Client: How does a nanobody grip a mostly helical surface where small alanines and an aromatic ring lie among lysines and asparagines? The target is the putative repressor LexA from Ligilactobacillus equi.

The target sequence is MDYAEHVKSSVAKYLAKHLAESNMTINAMAKDMNAKGYLIRPTTLANYFNGATMVPGSNALMIADYCGTSVDELLGAYVE

The starting nanobody is QVKLEESGGGLVQAGGSLRLSCAASERTSNILAMAWFRQAPGAEREFVAVIIWNNGVAYYADSVKGRFTISRDNAKVTVYLQMNNLKREDTAVYFCAVLLRDSVLTRPESYDYWGQGTQVTVSS

A model of the two together, with the target as the first chain:
């Protein structure tokens, strides 16, 4: 398994799902995160959405906490 | 300006399959996502599926999850919808749409360009 590509794909997929379910744009999610003390730049979040960059562990924890999910679900720990 | 042309619609028996295609014009450059919506007579356009153009990540409406698959061919600037195990309630005009900017993925109002639609009719 290519763990880096797996994690990038899993995070991108989770973000697409979250944005769709919450009726948010990427920019709106970043703004809401920052307003609640989850410091993230909109461009950083956009890069994760596009699968362009690897999420560092601190951002994985922050995003999972904001979304109300586990790091395991965000990173795709339960693969087939 | 982006021009979209859908194809692949038709009449099919319940349980059958169809594959829709939608080709975008060569003038398209900064596609963020492409999506399929559908509209039954007298209803509002309903989200079906979206694919994020850059990475191929897909998201589906609950009503089609597990039966429909969205995919893309970057070189042909074409999106596909494979529809399996079709049901009578899937009968609708299917529209493809292009998203060029950061917007809500499931809302028709977010999409910048639309095809004319292709009819899918599922019998009995």

Consultant: It has to cover the nonpolar patches while leaving polar groups with partners or access to water. All structures and outcomes here are computed, and none comes from an assay. Numbering runs sequentially along each chain, without an antibody scheme.

Client: The first design makes I52W and N54H in the binder's CDR2. I52 rests on target F49, and N54 grazes target N50. Is there a predicted cost in binding?

Consultant: Yes, a large one, and no reliable pose emerges. Tryptophan may be too bulky beside F49, though histidine could share the blame. The starting design remains the incumbent, our best so far.

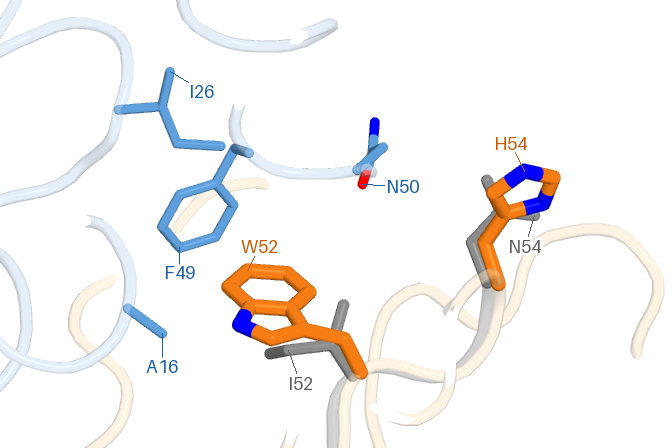
I52W and N54H near target F49 and N50, with old side chains gray, new ones orange and target residues blue. Each close-up shows one of several predicted models, with close polar atoms joined by dashes; the description keeps to bonds found in a majority of the models.

Client: In CDR3, V104 lies against target N23 and M24, and T106 against target A20. Are V104P and T106S predicted to strengthen or weaken binding?

Consultant: To weaken it greatly, leaving the pose uncertain. Proline restricts the backbone and serine lacks threonine's methyl, so either might loosen the fit.

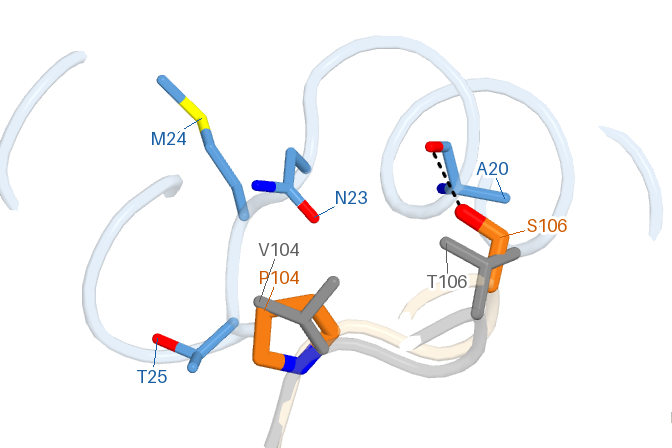
V104P and T106S near target A20, N23 and M24.

Client: Can V104F and T106Y, at those same contacts, be regarded as beneficial?

Consultant: No, they are predicted to be highly detrimental, with no dependable placement. Aromatic rings may not fit where compact, branched side chains sit.

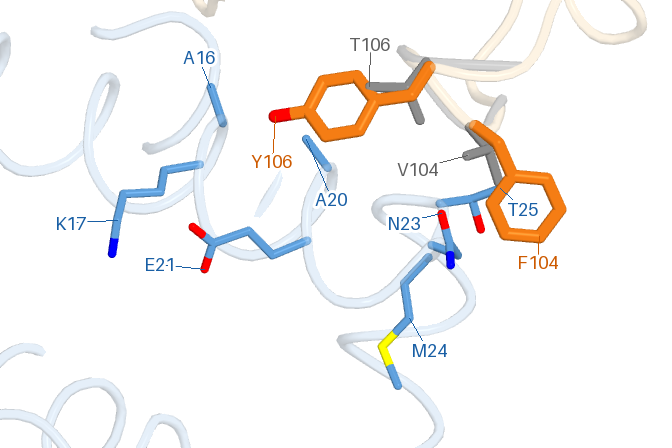
V104F and T106Y laid onto the incumbent's pose, near target A20, N23 and M24.

Client: How do N54L and N55F rate for affinity? Binder N54 only brushes target N50, while N55 packs against it and hydrogen-bonds to the backbone of F49 and N50.

Consultant: Strongly negative, most likely, and the model finds no convincing complex. Neither new side chain can hydrogen-bond, so losing the N55 amide is a plausible cause.

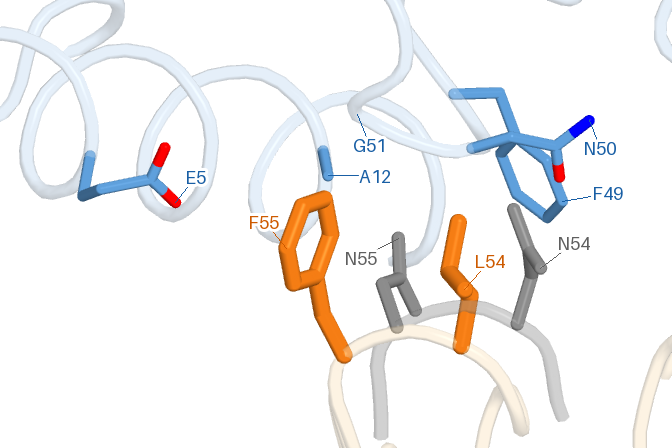
N54L and N55F near target F49, N50 and G51.

Client: Binder N30, in CDR1, has no steady target contact, and S103, in CDR3, skims target T25. After N30G and S103G, is binding expected to be more or less avid?

Consultant: More avid, it seems, and this becomes the incumbent. G30 still makes no steady contact, and G103 only grazes target M24 and T25. Glycine may let a loop settle more comfortably, but the contacts do not explain the gain.

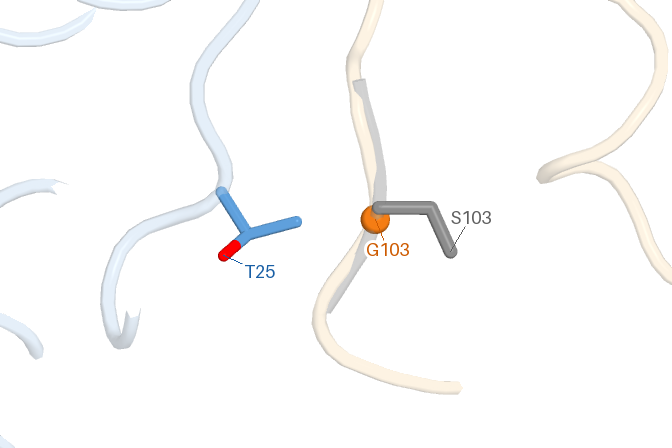
S103G beside target T25.

Client: Y59 in CDR2 lies across target K17 and A20. Does Y59S cost us anything?

Consultant: Yes, predicted binding falls sharply, and the pose becomes unreliable. This substitution comes alone, so the loss belongs to position 59. The ring probably covers alanine and lysine's hydrocarbon stem, which serine cannot reach.

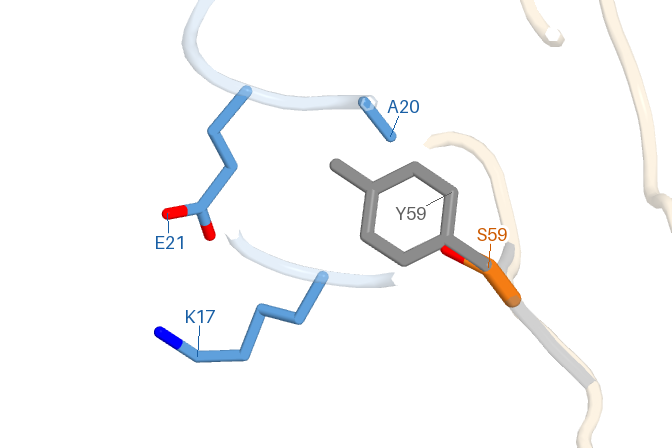
Y59S laid onto the incumbent's pose, near target K17, A20 and E21.

Client: R107 in CDR3 just reaches target N23. Does R107K strengthen or weaken binding?

Consultant: Neither; predicted binding stays about the same, so the incumbent stands. Lysine packs against N23, but exchanging one long cation for another apparently matters little here.

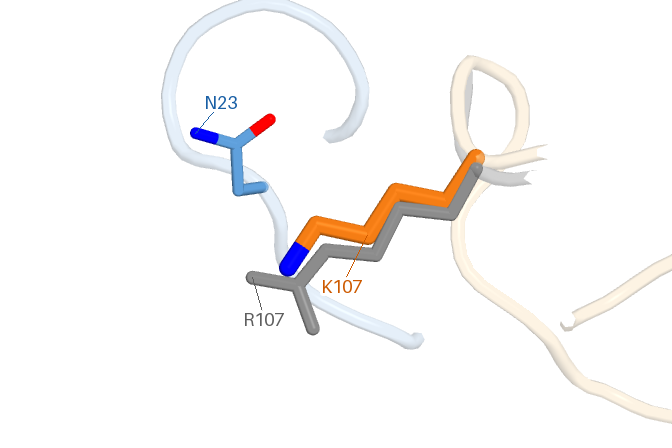
R107K beside target N23.

Client: Are I52R and N55A beneficial? They replace the binder's isoleucine on target F49 and its amide bonded to the nearby backbone.

Consultant: No, they are modelled as very detrimental, with no trustworthy pose. Arginine brings charge to a nonpolar contact and alanine removes the hydrogen bonds; either could suffice.

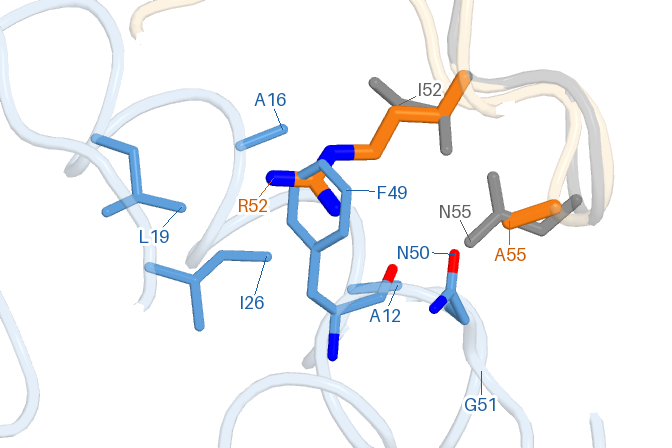
I52R and N55A laid onto the incumbent's pose, near target I26, F49 and N50.

Client: Binder D102 packs against target T25 and I26 and hydrogen-bonds to the backbone of I26 and N27. V104 meets target N23 and M24. How would you rate D102S with V104W?

Consultant: Very negative for predicted affinity, and no firm pose results. Serine may fall short of those backbone groups, while tryptophan may crowd the target's loop.

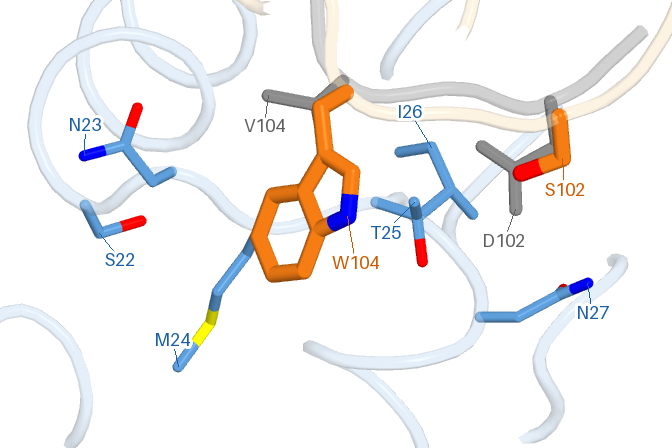
D102S and V104W near target N23 through N27.

Client: In the incumbent, neither L32 in CDR1 nor L99 in CDR3 steadily touches the target, although L32 meets target F49 in the starting design. Is binding more or less avid after L32I and L99M?

Consultant: More avid, by prediction, and both are carried forward. I32 brushes F49, while M99 has no steady target contact. Better packing within the binder is possible, but neither substitution can be credited alone.

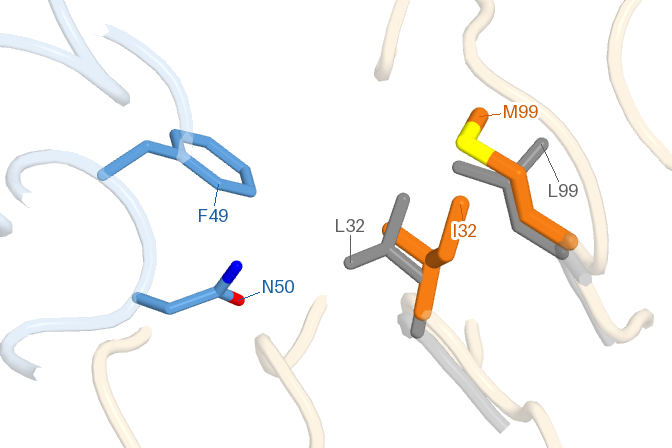
L32I and L99M, with target F49 and N50.

Client: Do N55Q and Y59R cost anything? They alter the binder's bonds to the target backbone at F49 and N50, and its ring over K17 and A20.

Consultant: Yes, the predicted loss is large, with no credible pose. Glutamine keeps the amide but may overshoot, and arginine puts positive charge near K17.

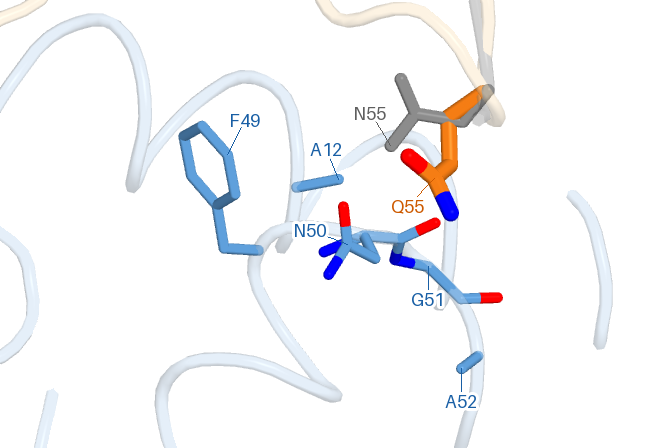
N55Q laid onto the incumbent's pose, near target F49, N50 and G51.

Client: Y59K and D102P replace that same ring and the aspartate bonded to target I26 and N27. Stronger or weaker?

Consultant: Much weaker in the prediction, and the placement is uncertain. Lysine lacks tyrosine's flat face, and proline's side chain cannot accept hydrogen bonds, so two anchors may fail together.

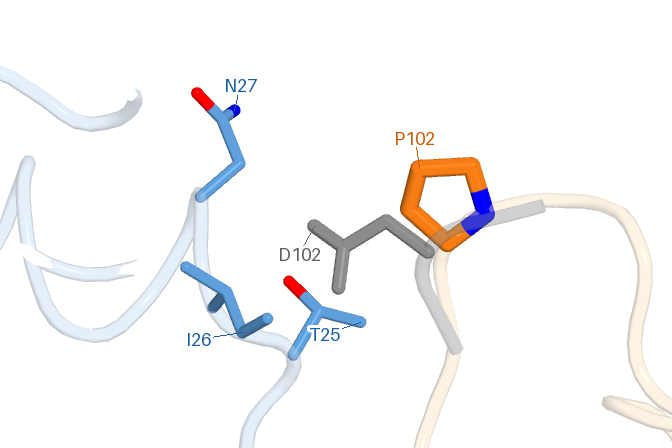
D102P laid onto the incumbent's pose, near target T25, I26 and N27.

Client: Binder T106 rests on target A20, and R107 now packs against target N23. Can T106A with R107H be called beneficial?

Consultant: No, the pair is predicted to be detrimental. H107 packs against N23 and hydrogen-bonds to it, but A106 loses steady contact, and binder L105 picks up A20. The new contacts may not repay the loss of threonine's packing, though the two effects cannot be separated.

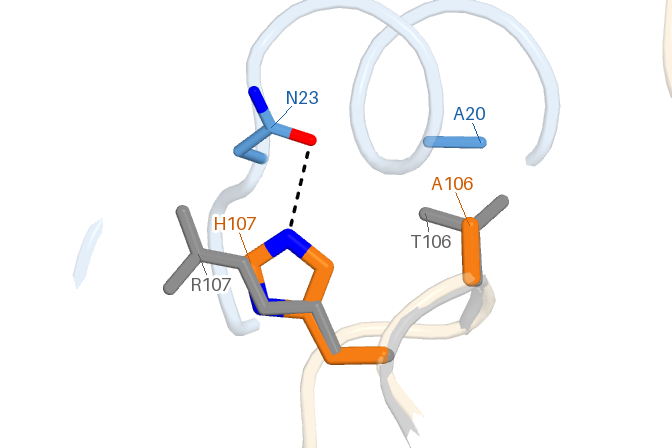
T106A and R107H near target A20 and N23.

Client: How do D102N and G103T rate? Binder D102 holds the target backbone at I26 and N27, and G103 skims M24 and T25.

Consultant: Heavily negative, most likely, with no reliable complex predicted. Asparagine keeps aspartate's size but loses the charge that suits backbone NH groups. Threonine could also strain the loop where glycine sits.

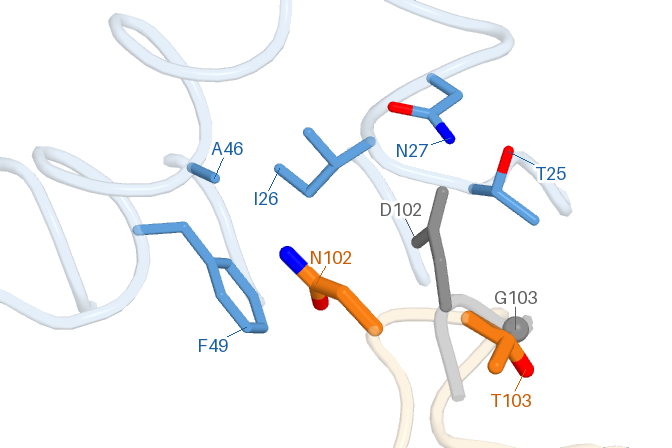
D102N and G103T near target T25, I26 and N27.

Client: N55E and T106R change the binder's amide at target F49 and N50 and its threonine on A20. More or less avid?

Consultant: Far less avid, the model suggests, and no pose is convincing. Glutamate cannot donate hydrogen bonds to backbone carbonyls, and arginine may be too long for the A20 contact.

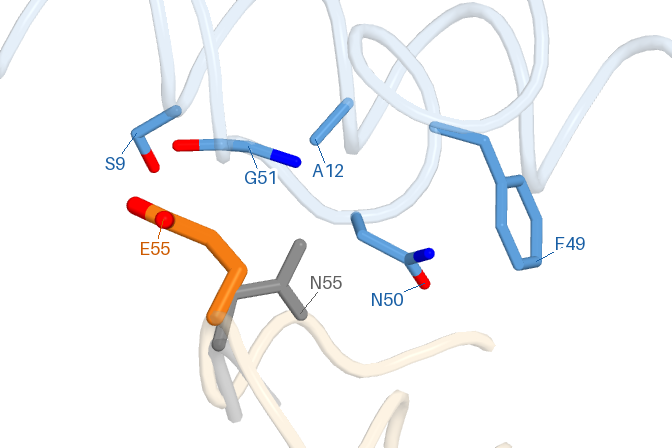
N55E near target F49, N50 and G51.

Client: A33 in CDR1 makes no steady target contact. Does A33V cost us anything?

Consultant: No, it gains predicted binding and becomes the incumbent. V33 packs against target F49. Binder I52 also reaches target N50, and N54 gains a hydrogen bond to that residue's backbone. The added methyl groups probably fill space beside the ring and help seat CDR2.

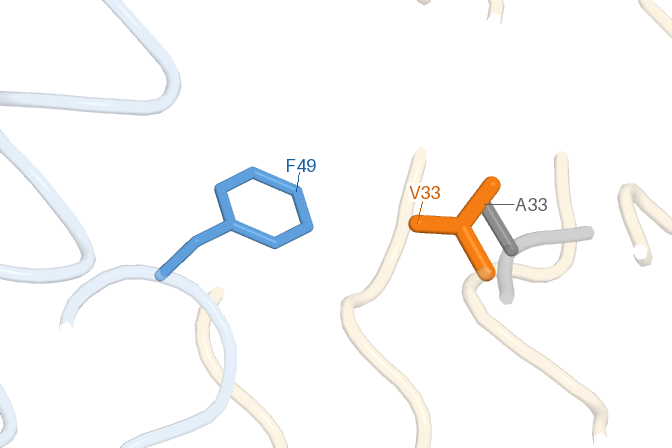
A33V beside target F49.

Client: Which design is best overall?

Consultant: That one, carrying N30G, L32I, A33V, L99M and S103G. It has a confidently modelled interface and is predicted to bind far better than the start.

Its sequence is QVKLEESGGGLVQAGGSLRLSCAASERTSGIIVMAWFRQAPGAEREFVAVIIWNNGVAYYADSVKGRFTISRDNAKVTVYLQMNNLKREDTAVYFCAVMLRDGVLTRPESYDYWGQGTQVTVSS

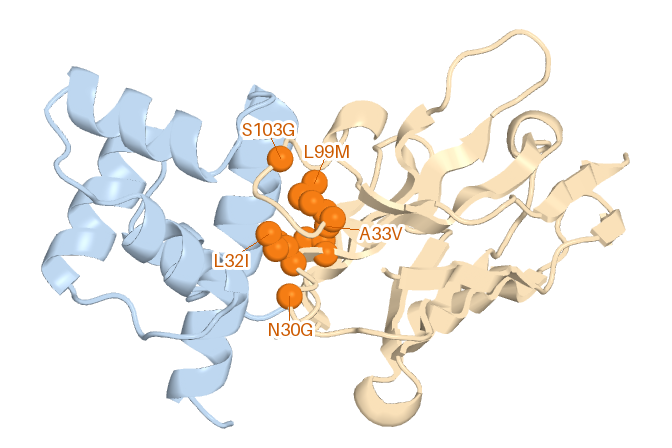
The final complex, with the target pale blue, the binder pale orange and side chains that differ from the start as orange spheres.

Client: What does this target want from a binder?

Consultant: The predictions favor aliphatic side chains around target F49, supplied by binder V33, I52 and L105. They favor short polar groups against the target's backbone: N54 and N55 at N50, with N55 also at F49, and D102 at I26 and N27. Along the helix, binder V57 covers target S9, A12 and K13, and the Y59 ring covers A16, K17 and A20. Compact T106 and V104 suit target A20 and the N23–M24 loop, respectively.

The predictions argue against shrinking Y59, replacing N55 or D102, or putting bulky or charged groups at binder positions 52, 104 and 106. Only Y59S isolates such a loss; the other warnings rest on paired substitutions. The computed gains come from keeping those anchors and making modest changes at positions with little or no previous contact.